Swapping residues in a nanobody against a bacterial DUF559 protein

A tryptophan in a helix near the target's C-terminus is the landmark of this site, with a phenylalanine one turn away and a loop bearing a methionine and another phenylalanine nearby. The target is a bacterial DUF559 domain-containing protein, possibly just one domain of it, and the binder is a nanobody. Nothing here is measured: structures and binding effects are all computational predictions.

Target sequence: MANEDEISRQTREMLIENARRMRKTPTAAEALLWELLRAKQLMGFKFRRQHIIRTFIVDFYCPACKLVVEIDGPIHKRQMDYDREREANLCAMGYQILRFSNQAVINDIGDVISKISSALFKIWVAKIS

Starting nanobody: QVQLQESGGGLVQAGGSLRLSCAASAANFSSYGMGWYRQAPGKERAAAAAAVFGDYTEAADSVKGRFTISRDNAKNTVYLQMNSLKPEDTAVYYCAARRPDNLDLAYWGQGTQVTVSS

Modelled complex:
């Protein structure tokens, strides 16, 4: 059987492969939002897409702010429980998470961008010292 | 390196107005978030009284509706319009700049005194 280093390495390799595949095959909502986040065009902040945090792949991530942005699609009940546990783990690690429906991104992208920008700004303001 | 110089402070009667300016010597001024911070006598520097980053602005609840921050990227300048001033607004006002790629590093001006008399 594989030792802990082998199992951990195999899990990491699978996460990397999955992240690469997801970047190449974005949903319509993911593609639309990425076009507005990429190249530091939102307030000069860098975002990454399909980024690995520990054992999770997150849709969009701003390293400077530890801000995760997620687009929720339709999911089965089992996947809803996984998503709640995942969000709780990310919050426990100190990440802030914004979640939007596919419909919000597709139909109300201006509001989505406004909410992301407001979150970035509030984090920036909180860095007083 | 960013150098910031505040101006426009002074003595004003309660209810009056002042406009502070902060001139920046910075490459890529538009890439910085800018804020006005204040330090009242005998106190530590408070959270931002007002801040601007890109097109987004915010003012602290204690000054909301009275203070308005703005910026002119062509002139490398940020402004603080202060109306309906109260004695509790008396403080040294500092301009600060932060980049989005390093939120732990801020550049500060030398400060300008605002004194609001009864």
């Amino acid at each position: 059987m594989a030792n802990e280093d082998e199992i951990s390495r195999q899990t990491r390799e699978m996460l990397i492969e999955n992240a690469r595949r997801m970047r190449k095959t974005p949903t319509a909502a993911e593609a639309l939002l990425w076009e507005l986040l990429r190249a530091k065009q939102l307030m000069g902040f860098k975002f990454r897409r399909q980024h690995i945090i520990r054992t999770f792949i997150v849709d969009f991530y701003c390293p400077a702010c530890k801000l995760v942005v997620e687009i929720d699609g339709p999911i089965h009940k089992r996947q809803m429980d996984y998503d709640r546990e995942r969000e709780a783990n990310l919050c426990a690690m100190g990440y802030q998470i914004l979640r939007f429906s596919n419909q919000a991104v597709i139909n109300d992208i201006g509001d989505v961008i406004s909410k992301i920008s407001s979150a970035l700004f509030k984090i920036w303001v909180a860095k007083i010292s | 390196q960013v150098q910031l110089q505040e101006s426009g402070g002074g003595l004003v009667q309660a209810g009056g107005s002042l406009r502070l300016s902060c001139a920046a010597s910075a490459a890529n001024f538009s890439s910085y978030g800018m804020g006005w911070y204040r330090q009242a006598p005998g106190k530590e520097r408070a959270a931002a009284a007002a801040a601007v980053f890109g097109d987004y602005t915010e003012a602290a609840d204690s000054v909301k509706g009275r203070f308005t921050i703005s910026r002119d990227n062509a002139k490398n300048t940020v402004y603080l319009q202060m109306n309906s001033l109260k004695p509790e607004d008396t403080a040294v006002y500092y301009c600060a700049a932060r980049r989005p790629d390093n939120l732990d590093l801020a550049y500060w001006g030398q400060g300008t005194q605002v004194t609001v008399s009864s």

Numbering runs sequentially along each chain, not by an antibody scheme. That tryptophan is the target's W124, and the nanobody initially surrounds it with A51 and F53 from CDR2 and R98 and L103 from CDR3. Every swap is in the nanobody, and each variant is built on and compared with the baseline, the best design so far.

The first variant combines P100->Y and L103->K, and is predicted to be a worse binder. In the baseline, P100 rests against the target's G44 and F45, while L103 lies against its F45, W124 and K127. The variant cannot be placed reliably on the target. Putting a positive charge on this greasy patch may be costly, but the effects of the two swaps cannot be separated.

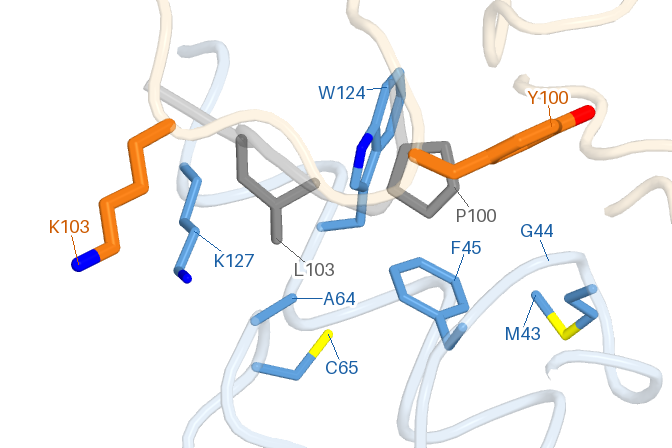
P100->Y and L103->K near the target's G44, F45, W124 and K127, with old side chains gray, new ones orange and target residues blue. Here and below, any dashes link polar atoms that lie close in one sampled model; the description keeps to bonds found in a majority of the models.

After R98->I, predicted binding moves neither up nor down. The CDR3 arginine touches the target's W124 and K127 and hydrogen bonds to the backbone of K127 and I128. Isoleucine keeps only W124, which the nanobody's framework residue Y37 now also meets. Nonpolar contact may offset the lost hydrogen bonds. R98 stays.

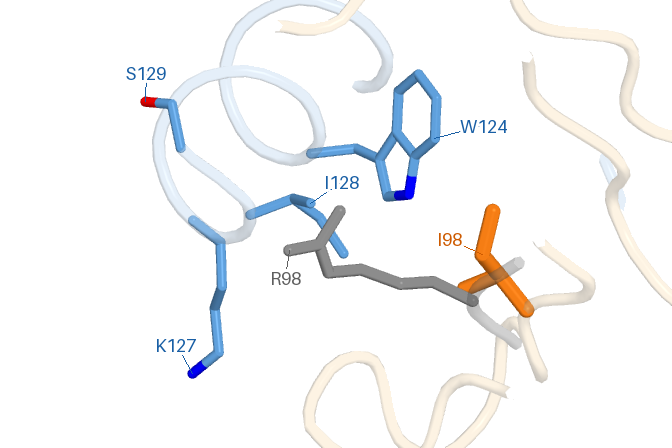
R98->I beside the target's W124, K127, I128 and S129.

The L103->I variant looks, in the model, like a better binder than the baseline. Isoleucine keeps leucine's contacts with the target's F45, W124 and K127 and adds A64 and C65, although the nanobody's F53 loses touch with F45. These side chains are the same size, so branching closer to the backbone probably fits the patch better. I103 joins the baseline.

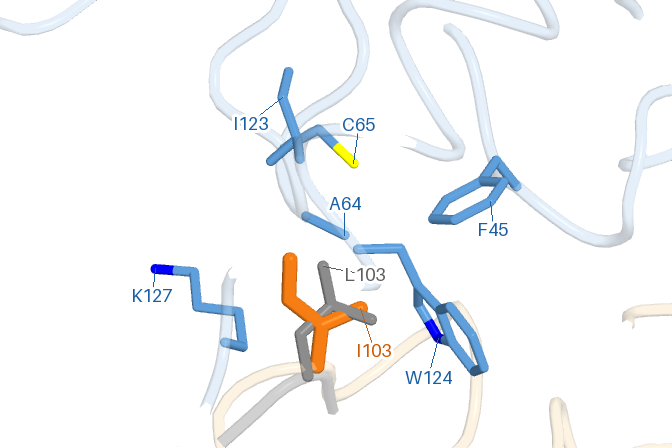
L103->I among the target's F45, A64, C65, W124 and K127.

With R99->I, the computed association is favored over the baseline. This CDR3 arginine only grazes the target's W124, and isoleucine makes no lasting contact. Elsewhere, the nanobody's F53 regains the target's F45, and its D101 forms a salt bridge with the target's K40. The benefit seems indirect, perhaps through the way CDR3 settles. I99 is carried forward.

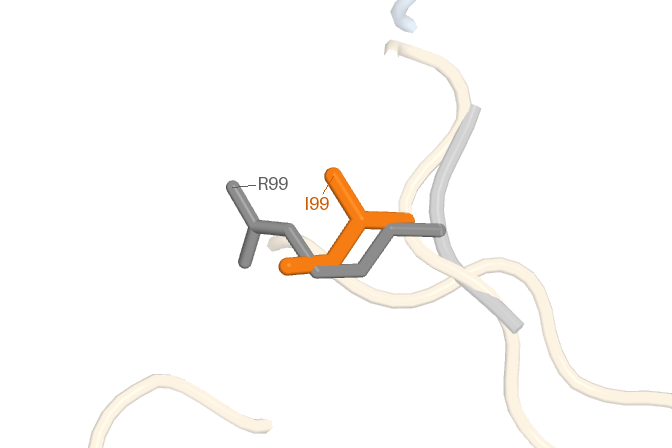
R99->I, with no target residue close enough to be drawn.

With D104->Y, the nanobody is expected to bind less tightly. The CDR3 aspartate forms a salt bridge with the target's K127 and a backbone hydrogen bond to its S129. Tyrosine holds neither, and neighboring I103 loses the target's C65. A neutral ring apparently cannot replace the charge pairing, so D104 stays.

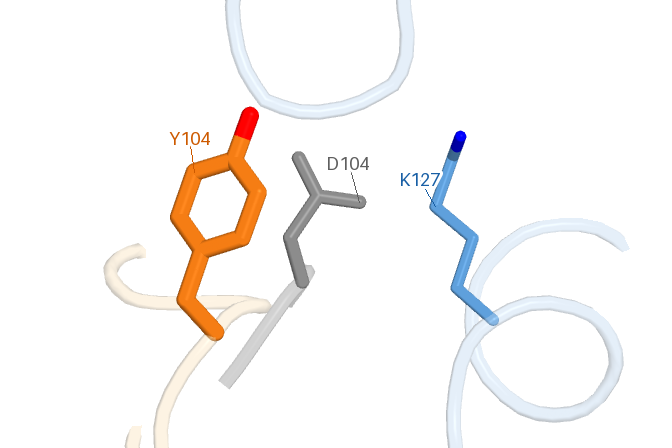
D104->Y beside the target's K127.

Next comes E58->I, predicted to be a much worse binder. Both side chains lie against the target's F121 from CDR2, but in the variant the nanobody's F53 loses the target's F45 and W124. The swap may shift CDR2, though the contacts do not show how. A greasier residue beside an aromatic ring is no automatic gain, and E58 stays.

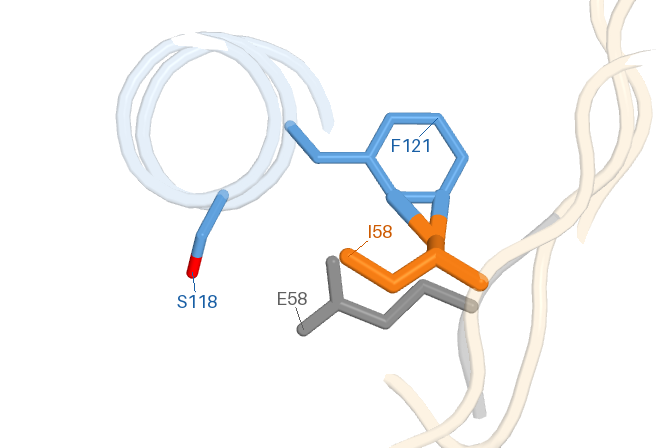
E58->I near the target's S118 and F121.

When F53->I is paired with R98->W, modelled binding drops steeply. In the baseline, F53 spans the target's M43, F45 and W124, while R98 touches W124 and hydrogen bonds to the backbone of K127. The variant finds no dependable binding position. Shorter reach at 53 or a bulky ring at 98 could be responsible, and neither is kept.

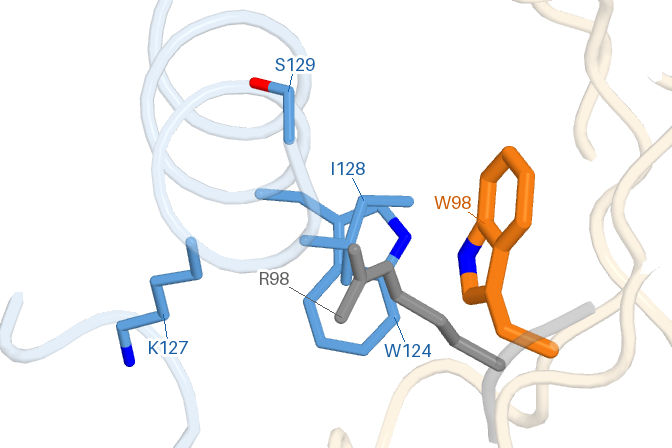
R98->W beside the target's W124, K127, I128 and S129.

The variant with A51->Y and I103->W looks far worse than the baseline in the prediction. Little A51 sits against the target's F121 and W124, and I103 also borders W124. No convincing complex emerges after the swaps. Large rings at these close-fitting positions may crowd the interface, although either alone might do the damage.

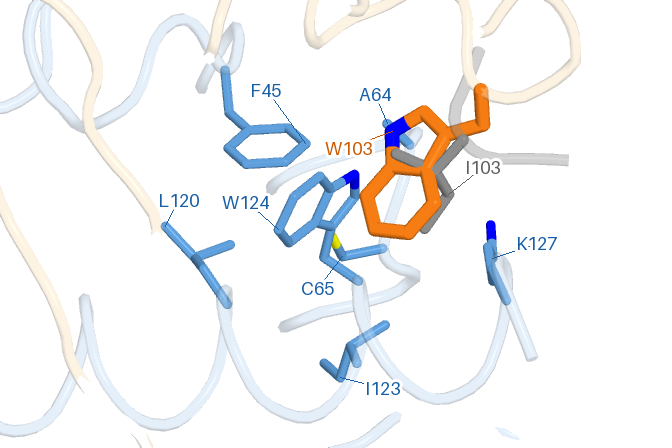
I103->W among the target's F45, A64, C65, W124 and K127.

For the nanobody carrying G35->S and D101->F, association is predicted to be strongly disfavored. G35 in CDR1 just brushes the target's W124, and D101 pairs with its K40. The variant's placement is too uncertain to read contacts from. Phenylalanine cannot form that salt bridge, and serine adds bulk near W124, so both are suspects.

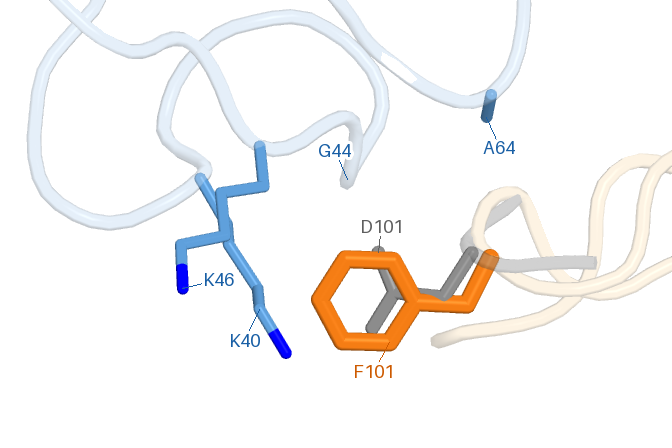
D101->F near the target's K40, G44, K46 and A64.

With I103->V, binding is expected to be less tight. Valine still meets the target's A64, W124 and K127 but gives up F45 and C65. It shares isoleucine's branching and is one carbon shorter, suggesting that this patch needs reach as well as shape. I103 stays.

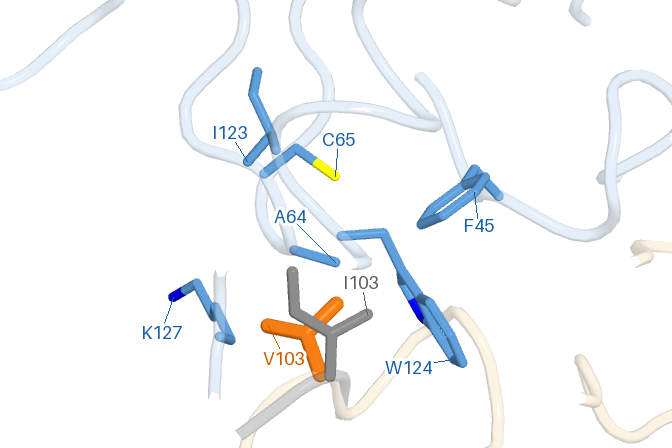
I103->V among the target's F45, A64, C65, W124 and K127.

P100->R gives what is predicted to be a much worse binder. Proline rests on the target's G44 and F45, whereas the arginine variant has no trustworthy placement. A long, positive side chain may be hard to accommodate against this loop, which also carries the target's K40 and K46. The swap is dropped.

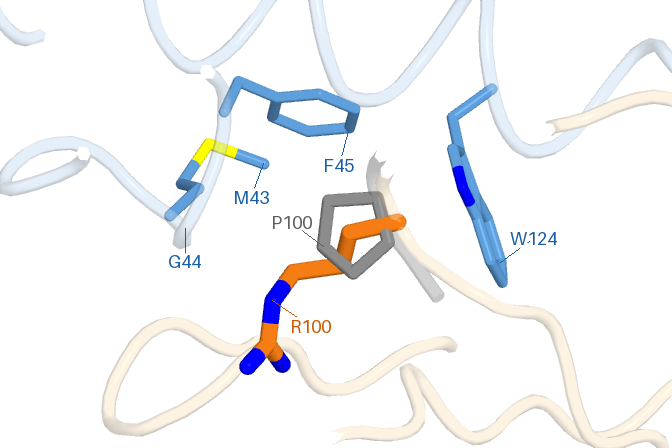
P100->R near the target's M43, G44, F45 and W124.

After Y56->R, modelled binding moves downward. The CDR2 tyrosine lies against the target's M43 and S117, while arginine touches L42 instead. The nanobody's I103 picks up the target's I123, evidently without making up the difference. A flat ring probably covers the methionine better than a flexible, charged chain, and Y56 stays.

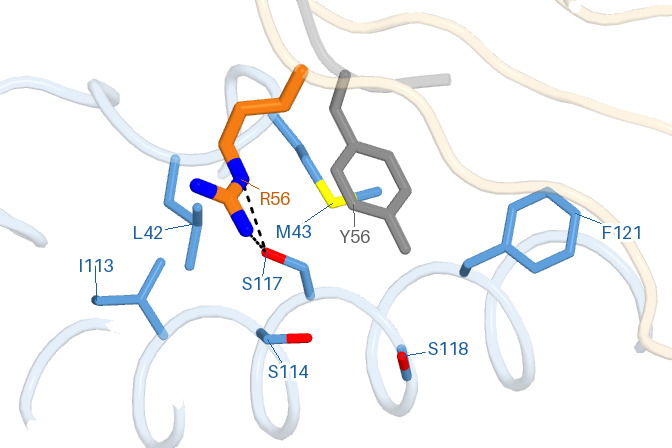
Y56->R near the target's L42, M43, S117 and F121.

The variant with A51->S and Y56->I looks like a far worse binder in the model. It puts a hydroxyl where alanine meets the target's F121 and W124, and removes the ring that covers M43 and S117. The resulting complex is too doubtful to interpret. Either change could weaken CDR2's fit, and both are discarded.

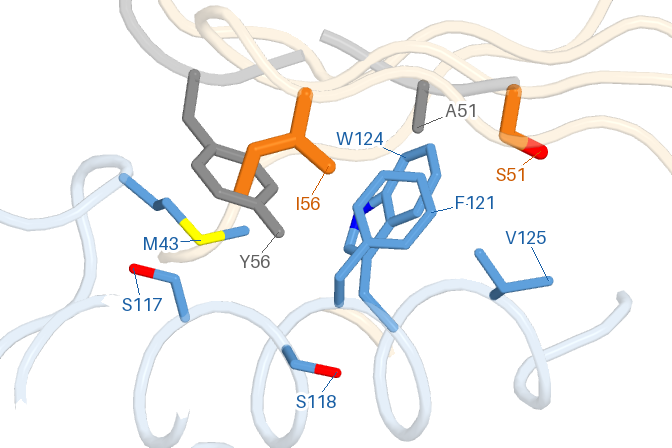
Y56->I and A51->S near the target's M43, S117, F121 and W124.

With F53->M, the predicted association is about on par with the baseline. Methionine keeps the contacts with the target's M43, F45 and W124 and adds F121, which the nanobody's Y56 now touches too. A long, nonpolar chain can apparently stand in for the ring, but the added contacts bring no clear gain. F53 stays.

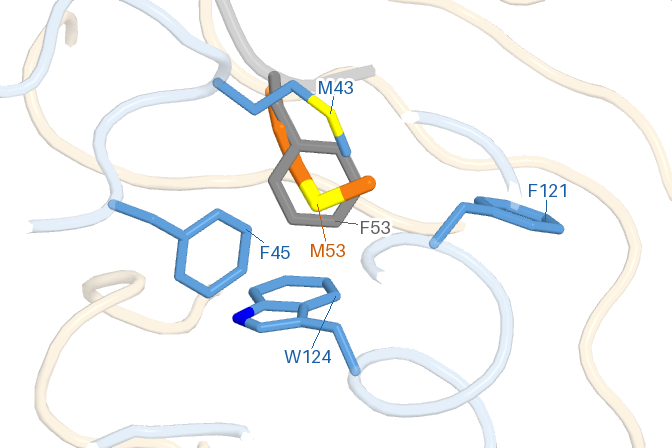
F53->M among the target's M43, F45, F121 and W124.

With D101->W, the nanobody is expected to bind much less tightly. The salt bridge to the target's K40 disappears, and tryptophan only skims K40, G44 and A64. This swap comes alone, so it shows more clearly than the earlier phenylalanine pair that position 101 seems to prefer a small acid to a large ring. D101 stays.

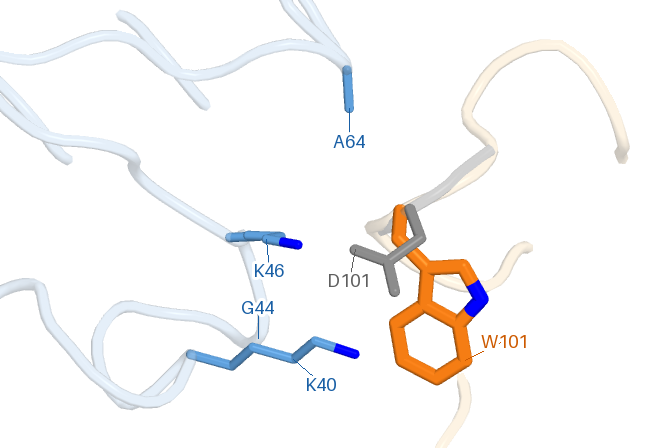
D101->W near the target's K40, G44, K46 and A64.

The combination of E58->V and D104->S is predicted to make a much worse binder. In the baseline, E58 leans on the target's F121 and D104 pairs with its K127. Without these acids, the model gives no reliable arrangement. This agrees with the earlier single swaps at both positions, though the blame cannot be divided.

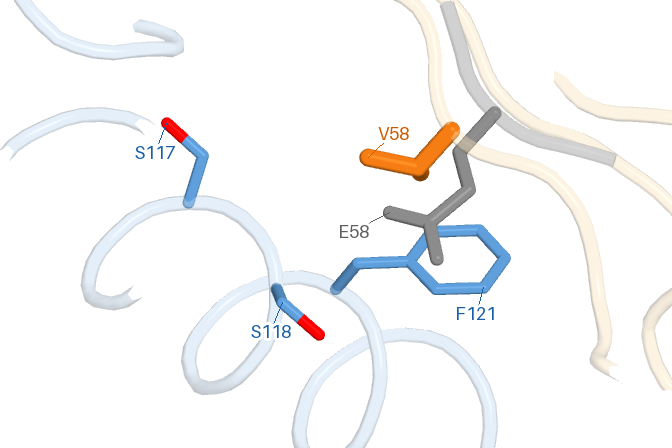
E58->V near the target's S117, S118 and F121.

With P100->N and L105->T together, modelled binding moves upward. Asparagine gives up proline's contact with the target's F45, but stays against G44 and hydrogen bonds to its backbone. At position 105, neither leucine nor threonine holds any lasting contact with the target. A compact polar group plausibly suits the loop's exposed backbone, but an indirect effect of T105 is also possible. Both enter the baseline.

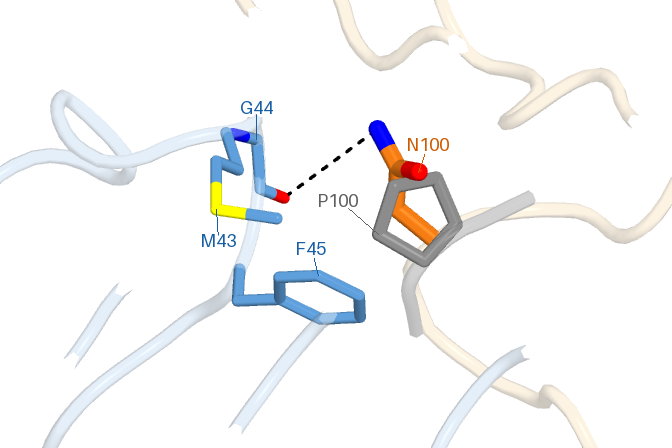
P100->N beside the target's M43, G44 and F45.

The N28->T variant looks neither better nor worse than the baseline in the prediction. Neither side chain at this CDR1 position engages the target steadily. The nanobody's E58 gains a contact with the target's S118, to no evident effect, and N28 stays.

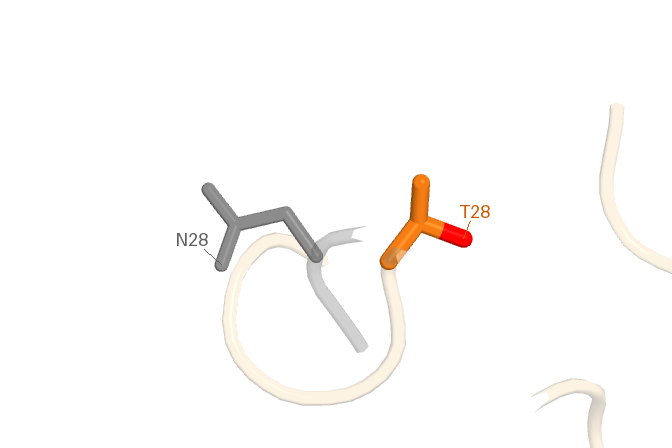
N28->T, with no target residue close enough to be drawn.

The best design overall carries R99->I, P100->N, L103->I and L105->T, all in CDR3. It is predicted to bind far better than the starting nanobody, with moderate confidence in the modelled interface.

Final nanobody: QVQLQESGGGLVQAGGSLRLSCAASAANFSSYGMGWYRQAPGKERAAAAAAVFGDYTEAADSVKGRFTISRDNAKNTVYLQMNSLKPEDTAVYYCAARINDNIDTAYWGQGTQVTVSS

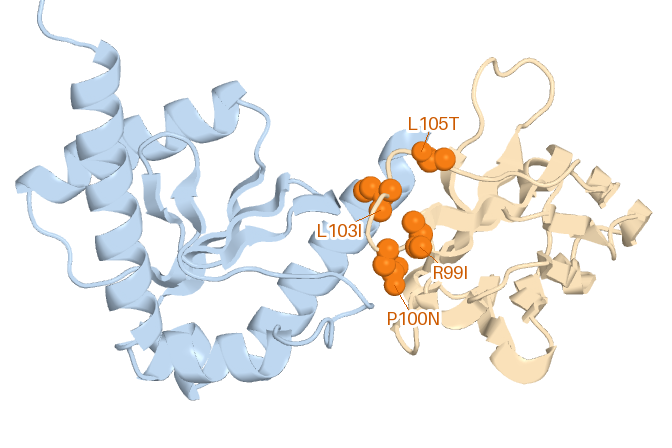
The whole final complex, with the target pale blue, the nanobody pale orange and side chains that differ from the start as orange spheres.

The predictions favor a close, nonpolar fit around the target's W124 and F121. On the nanobody, that means isoleucine at 103, in preference to leucine or valine, and phenylalanine or methionine at 53, reaching toward the target's M43 and F45. Tyrosine suits 56, and glutamate is preferred to isoleucine at 58. Alanine remains the safest choice at 51, although alternatives appear only in pairs. Arginine and isoleucine fare alike at 98, and framework residues Y37 and A48 cover the target's V125.

Around this core, the predictions favor aspartates at 101 and 104 to pair with the target's K40 and K127. They also favor isoleucine over arginine at 99, despite its lack of direct contact, and asparagine at 100 against the target's G44 backbone, at least alongside T105. The swaps they warn against are aromatic rings in place of those aspartates, arginine at 56 or 100, and added bulk at the close-fitting positions around W124, though that last warning rests on paired swaps alone.